# Side chain by side chain: a minibinder for a DUF2237 protein

Our target is a DUF2237 domain-containing protein from Halobacteriales.

Here is its sequence: MTDEPDRNVYGTELRPCSAEPETGFLRDGHCRHLRRDPGRHEVCAVLTEEFLQFSKSQGNDLMTPQPELDFPGLEPGDRWCLCLPRWIEAREAGHAPRIVLEATHERVLDEIDPDTLREYEFDPRDESD

And here is the starting minibinder: NTMKKAKETLEKIKKAKSFQEAIKELIKLYKIQGLDKSKLKKYGINWQIKEDVIFFLKEEFGL

Here is the predicted structure of the unmutated complex.
Amino acid sequence: MTDEPDRNVYGTELRPCSAEPETGFLRDGHCRHLRRDPGRHEVCAVLTEEFLQFSKSQGNDLMTPQPELDFPGLEPGDRWCLCLPRWIEAREAGHAPRIVLEATHERVLDEIDPDTLREYEFDPRDESD
Amino acid sequence: NTMKKAKETLEKIKKAKSFQEAIKELIKLYKIQGLDKSKLKKYGINWQIKEDVIFFLKEEFGL
């Protein structure tokens, strides 16, 4: 964890999740694993209206701008490093968004089966469904 | 004075029922005490659970 390179769930180099809006616990666009990150901002999710409304109902309002925090609010289609517990919460309720596996940190496998992650894989070529 | 307020805010946040309550208390501390918001803005955009807020407050004030 400390000096090791960040790898995605495929075991390759962790790809950026989003630079605009700038996501990640360190605001470097990557869903890194960090010991000091209590939220484990490790899941690169492609947000949906369904997830955003659900997350708001659970106390994680990602839609409302927060000017004090320079947070412009997120919209369906945005990519965001979700806290691992927030993604799990959404999945258990049937509202989890798709995830970009190349940009999702391998440490999520500590809590989530690889087959489960593949069920939620986001493929840009399938977005027309 | 500021340290006392930070400790009081931490205890309120620990008891908060939601992330939204925790954020409100932290922002209130910064507004009431006139503190520099640069670190708050830098990290707050990525917070999603109250533990993120607790971590920040502990780091910021050495708690």

Every structure and every effect on binding is computed, resting on a prediction model's view of the interface rather than on measurement.

## Candidate 1: p.Gln20Asp

We begin in the binder's second helix with p.Gln20Asp, which is predicted to strengthen binding. Glutamine simply rests against target Gly59. Aspartate lies along target Gly59, Asn60 and Asp61 and hydrogen bonds to the backbone of the latter two, while its own backbone bonds to that of Gly59. A short carboxylate probably suits this loop's backbone NH groups. We carry Asp20 forward.

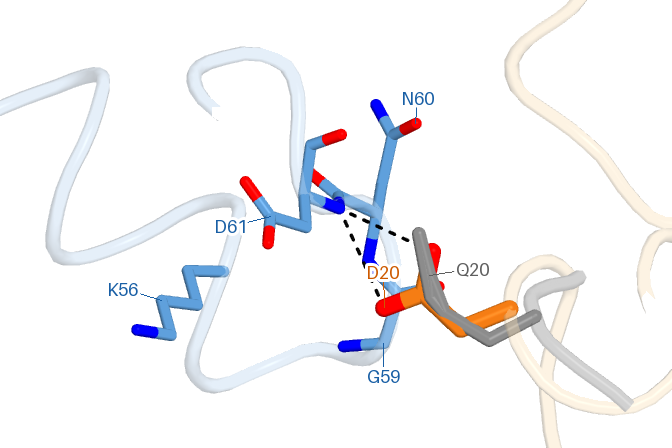
Here is p.Gln20Asp, old side chain gray and new orange, with target Gly59, Asn60 and Asp61 in blue. In every panel, a dashed line is a polar contact in that particular model; the text follows the consensus of the predictions, so the two can differ.

## Candidate 2: p.Glu59Leu

With p.Glu59Leu, in the fourth helix, predicted affinity is much lower than for the best design so far. Glutamate forms a salt bridge with target Arg36, which leucine cannot do. That is a plausible cause, although the variant cannot be placed reliably on the target. Glu59 stays.

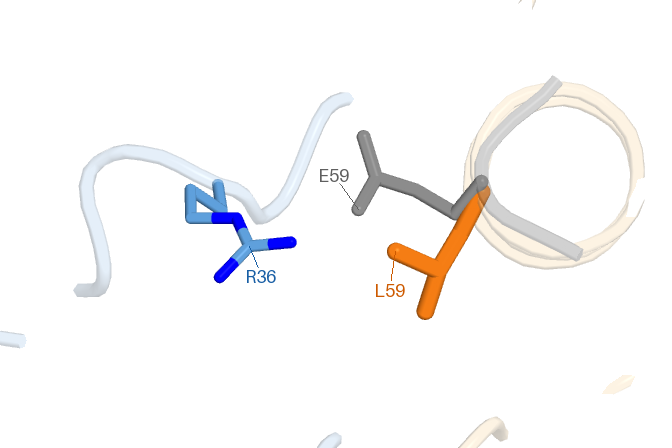
The p.Glu59Leu variant is overlaid on the earlier pose, beside target Arg36.

## Candidate 3: p.Ile45Glu

In the third helix, p.Ile45Glu is computed to be favorable. Isoleucine touches target Arg27, Phe71, Pro72 and Trp80. Glutamate gives up Pro72, keeps the others and adds a salt bridge to Arg27, so it seems to offer both packing and a matching charge. Elsewhere, binder Phe19 now meets target Asn60. This becomes the best design so far.

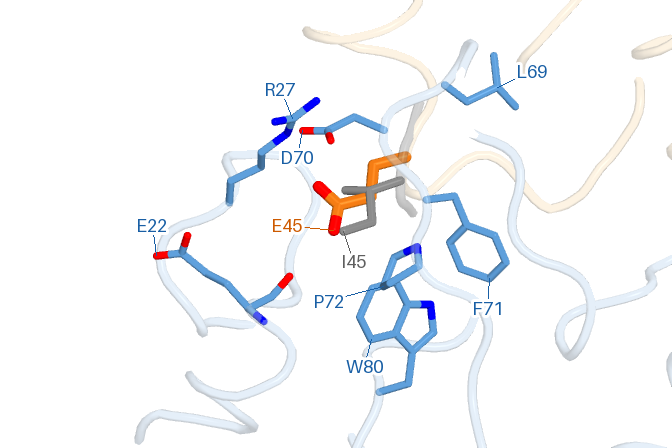
We see p.Ile45Glu among target Arg27, Phe71, Pro72 and Trp80.

## Candidate 4: p.Glu59Met

Back in the fourth helix, the p.Glu59Met candidate is predicted to bind worse. Methionine only grazes target Arg36, where glutamate makes a salt bridge. A long, flexible side chain apparently cannot stand in for the charge, and we keep glutamate.

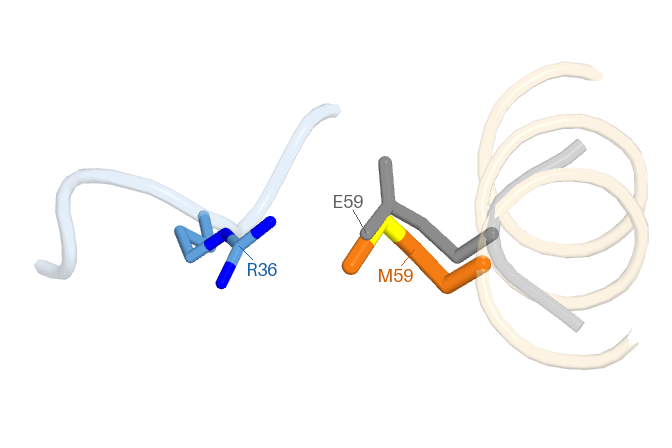
This view shows p.Glu59Met with target Arg36.

## Candidate 5: p.Gln48Ala

Now take p.Gln48Ala, in the loop before the fourth helix: a large predicted loss. Glutamine hydrogen bonds to the backbone of target Cys81 and Cys83 and lies against Leu82. Alanine still touches Cys83 and keeps its backbone bond to target Arg86. But a methyl group cannot hydrogen bond to that strand, which likely explains the result. Gln48 remains.

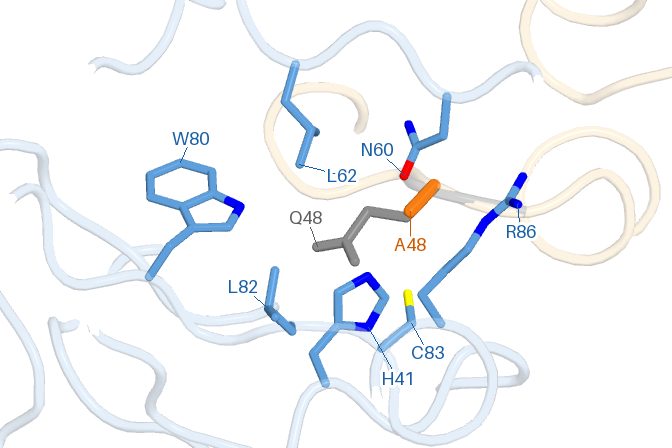
Target Leu82, Cys83 and Arg86 are drawn around p.Gln48Ala.

## Candidate 6: p.Glu51Phe

The replacement p.Glu51Phe, in the fourth helix, is computed to be strongly unfavorable. Glutamate hardly reaches target Pro38, and the variant has no dependable modelled position, so the contacts don't explain this one. We leave Glu51 alone.

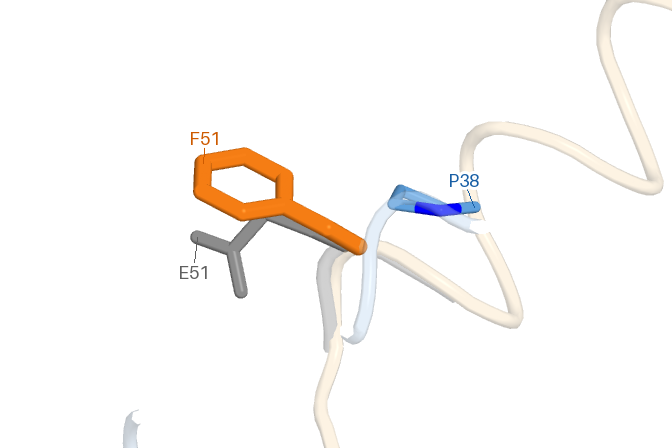
Here p.Glu51Phe appears with target Pro38.

## Candidate 7: p.Asp20His

Returning to the second helix, p.Asp20His is predicted to weaken binding sharply. How this variant sits is uncertain. We can only infer that a bulky, mostly neutral ring fails to reproduce aspartate's bonds to the backbone of target Asn60 and Asp61. Aspartate stays.

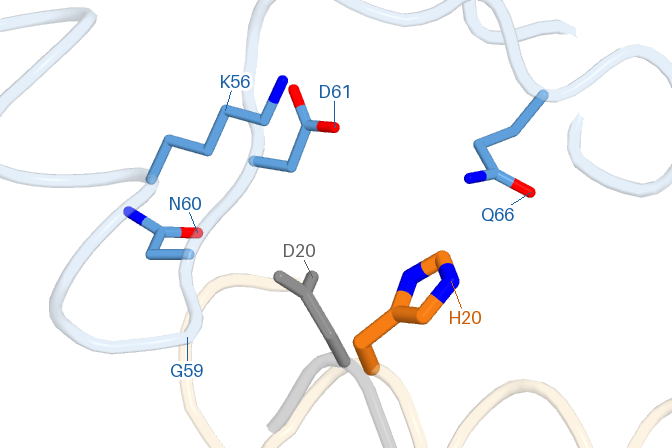
The p.Asp20His replacement is shown near target Gly59, Asn60 and Asp61.

## Candidate 8: p.Asp20Gln

What if the original residue returns, with p.Asp20Gln? Predicted affinity is far lower. Glutamine touches target Gly59 and bonds to its backbone, but aspartate's bonds to Asn60 and Asp61 disappear. Binder Ser18 and Phe19 also lose touch with that loop. This suggests that Asp20, which we retain, helps seat its neighbors too.

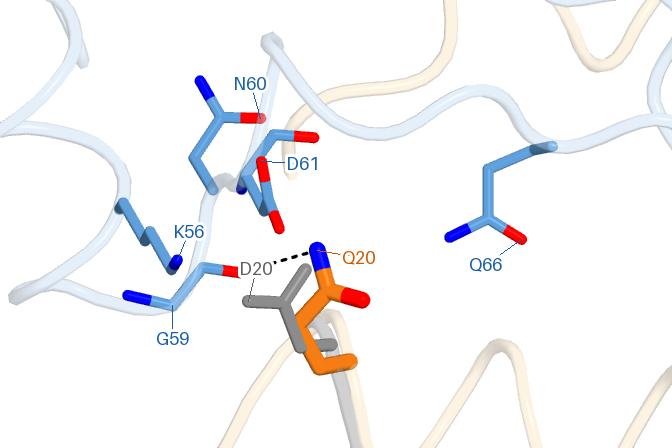
We see p.Asp20Gln alongside target Gly59, Asn60 and Asp61.

## Candidate 9: p.Phe55Ile

In the fourth helix, p.Phe55Ile gives a predicted loss. Phenylalanine spans target Arg36 and Pro38, whereas isoleucine reaches only Pro38. Binder Glu51 gains contact with Pro38, but binder Asp52 loses its bond to the backbone of target Gly39. The broad ring probably covers this loop better, and Phe55 is kept.

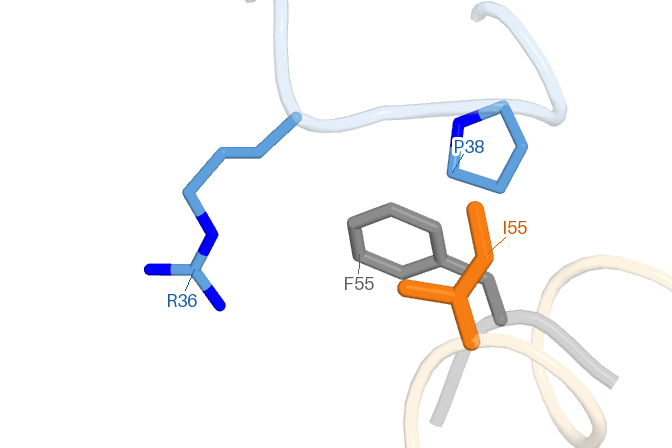
Target Arg36 and Pro38 accompany p.Phe55Ile in this view.

## Candidate 10: p.Asn46Met

With p.Asn46Met, in the third helix, the design is predicted to bind better. Asparagine touches target Gly24 and Trp80 and hydrogen bonds to the Gly24 backbone. Methionine forfeits that bond but nestles among target Thr23, Gly24, Phe25, His41, Trp80 and Cys81, while its backbone still bonds to His41. Filling this partly aromatic pocket seems worth more than the lost bond. We adopt Met46.

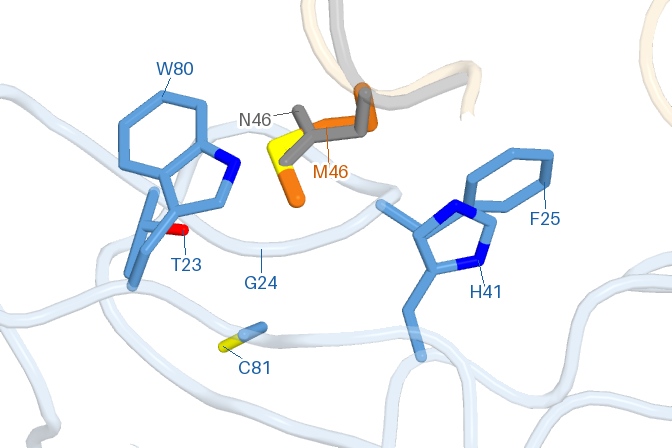
Here p.Asn46Met sits among target Thr23, Gly24, Phe25, His41, Trp80 and Cys81.

## Candidate 11: p.Phe19Lys

Predicted affinity is higher with p.Phe19Lys, in the second helix. Both side chains lean on target Asn60, but lysine also hydrogen bonds to it, plausibly a better match for a polar amide. Farther away, the backbone of binder Lys42 gains a bond to target Arg27, and binder Met46 slips off target Phe25. Lys19 joins the best design so far.

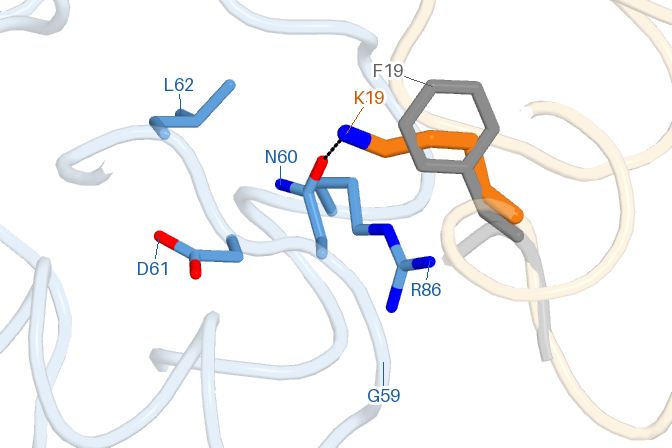
This close-up shows p.Phe19Lys with target Gly59, Asn60 and Asp61.

## Candidate 12: p.Asp52Asn

Next, p.Asp52Asn, in the fourth helix, is computed to be unfavorable. Notice that aspartate sits near another negative charge, target Asp37, and asparagine turns that encounter into a hydrogen bond. Yet the bond to the backbone of target Gly39 is lost, and it may matter more than the repulsion. We stay with Asp52.

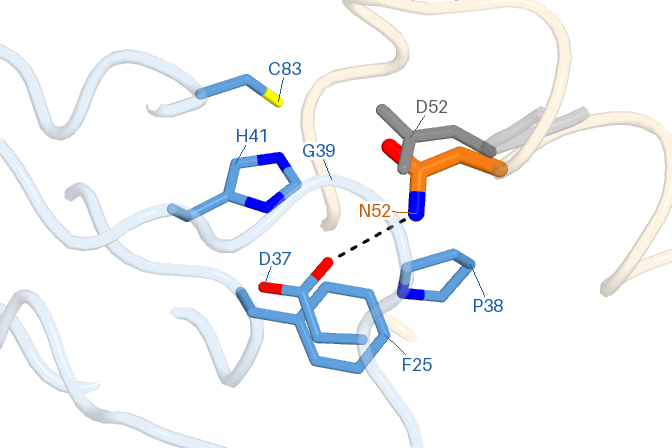
We see p.Asp52Asn near target Asp37, Gly39 and His41.

## Candidate 13: p.Glu59Thr

Farther along that helix, p.Glu59Thr is predicted to weaken binding greatly. Threonine, short and uncharged, makes no lasting contact in place of the salt bridge to target Arg36. Even distant binder Asp20 loses contacts with target Asn60 and Asp61, so the bridge may help orient the whole binder. Glutamate remains.

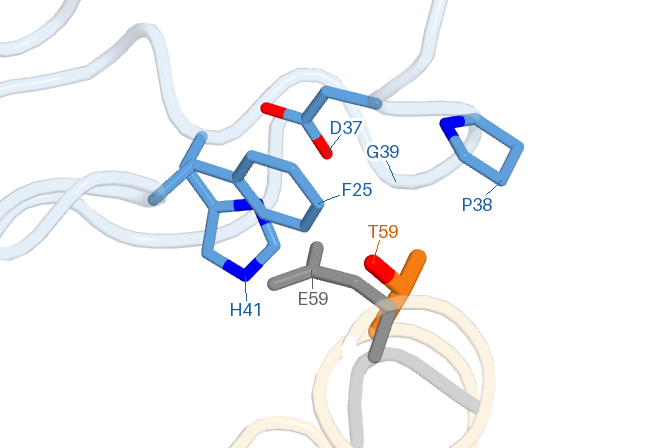
For p.Glu59Thr, the old binder is overlaid on the new pose, with target Asp37, Pro38 and Gly39 drawn.

## Candidate 14: p.Gln48Lys

The loop replacement p.Gln48Lys brings a steep predicted loss, and no trustworthy pose emerges. Glutamine's amide can both donate and accept hydrogen bonds, whereas lysine's charged tip only donates. Presumably it cannot pair in the same way with the backbone of target Cys81 and Cys83. We keep Gln48.

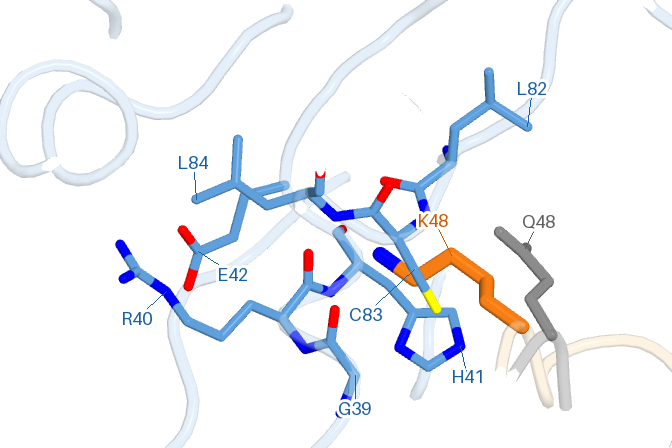
The p.Gln48Lys variant is superimposed on the earlier pose, near target His41, Leu82 and Cys83.

## Candidate 15: p.Glu45Pro

In the third helix, p.Glu45Pro brings a predicted gain. Proline gives up the salt bridge to target Arg27 and the contact with Trp80, but still touches Arg27 and Phe71 and adds Leu69. Binder Met46 regains target Phe25, and binder Asp52 bonds to target His41. Perhaps the compact, rigid ring settles its neighbors into place. Pro45 goes forward.

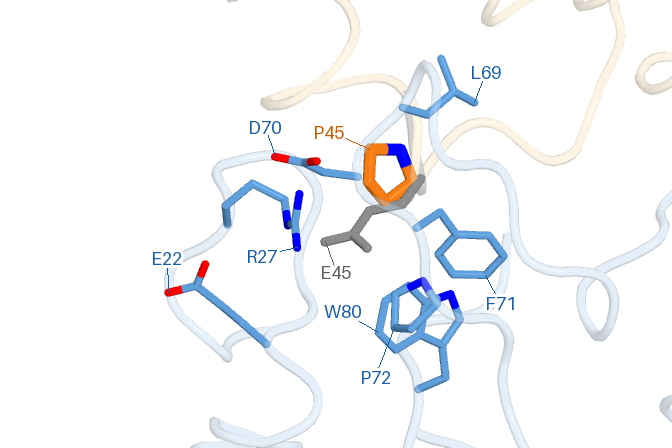
Target Arg27, Leu69, Phe71 and Trp80 surround p.Glu45Pro.

## Candidate 16: p.Asp52Asn

With Pro45 in place, we meet p.Asp52Asn again, and this candidate is predicted to bind much worse. Aspartate now bonds to target His41 as well as the Gly39 backbone, so there may be more to lose than before. The variant's placement is too uncertain to confirm that. Asp52 is retained.

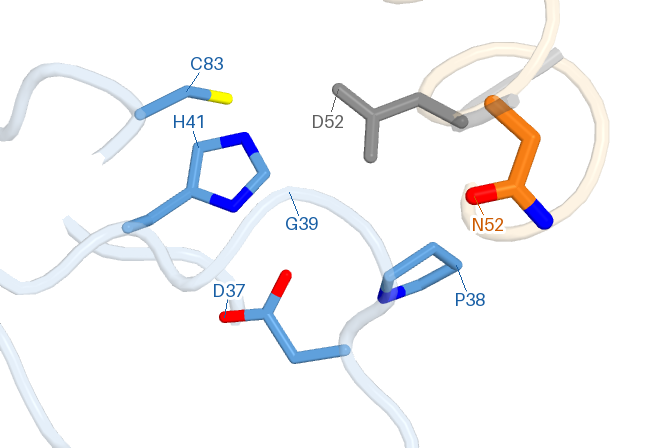
Here p.Asp52Asn is laid over the earlier pose, with target Asp37, Gly39 and His41.

## What the predictions favor

The best design overall is candidate 15, which differs from the start by p.Phe19Lys + p.Gln20Asp + p.Ile45Pro + p.Asn46Met. Its predicted affinity is far higher than the starting design's, and its interface is modelled with confidence.

Its sequence is: NTMKKAKETLEKIKKAKSKDEAIKELIKLYKIQGLDKSKLKKYGPMWQIKEDVIFFLKEEFGL

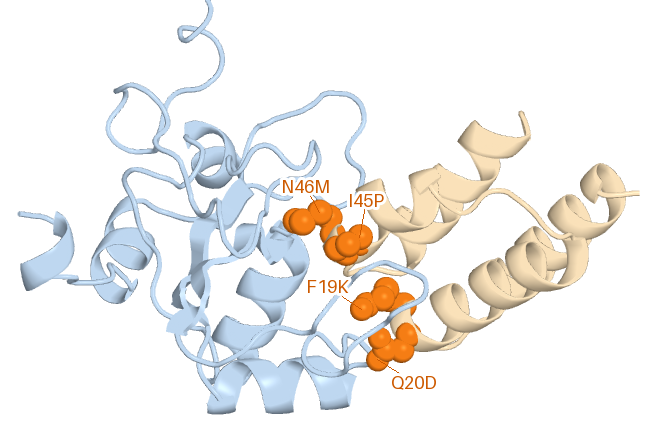
The whole final complex shows the target in pale blue, the binder in pale orange and side chains that differ from the start as orange spheres.

So what does this target want? First, the predictions favor polar side chains that fit its backbone: binder Asp20 at target Asn60 and Asp61, binder Gln48 at target Cys81 and Cys83, and binder Asp52 at target Gly39. They also prefer lysine to phenylalanine at binder position 19, facing target Asn60.

Second, they favor close nonpolar packing: methionine at binder position 46 in the pocket by target Trp80, proline at 45 against target Leu69 and Phe71, and phenylalanine at 55 across target Arg36 and Pro38.

Third, they favor a negative charge at binder position 59, opposite target Arg36. Binder Ile23, Ile27 and Lys31 also meet the target loop at Glu68 and Leu69, although no candidate tests them.

As for what to avoid in the binder, the predictions argue against neutralizing Glu59 or Asp52, even with a like charge near the latter. They also disfavor histidine or glutamine at 20, alanine or lysine at 48, isoleucine at 55 and, for unclear reasons, phenylalanine at 51.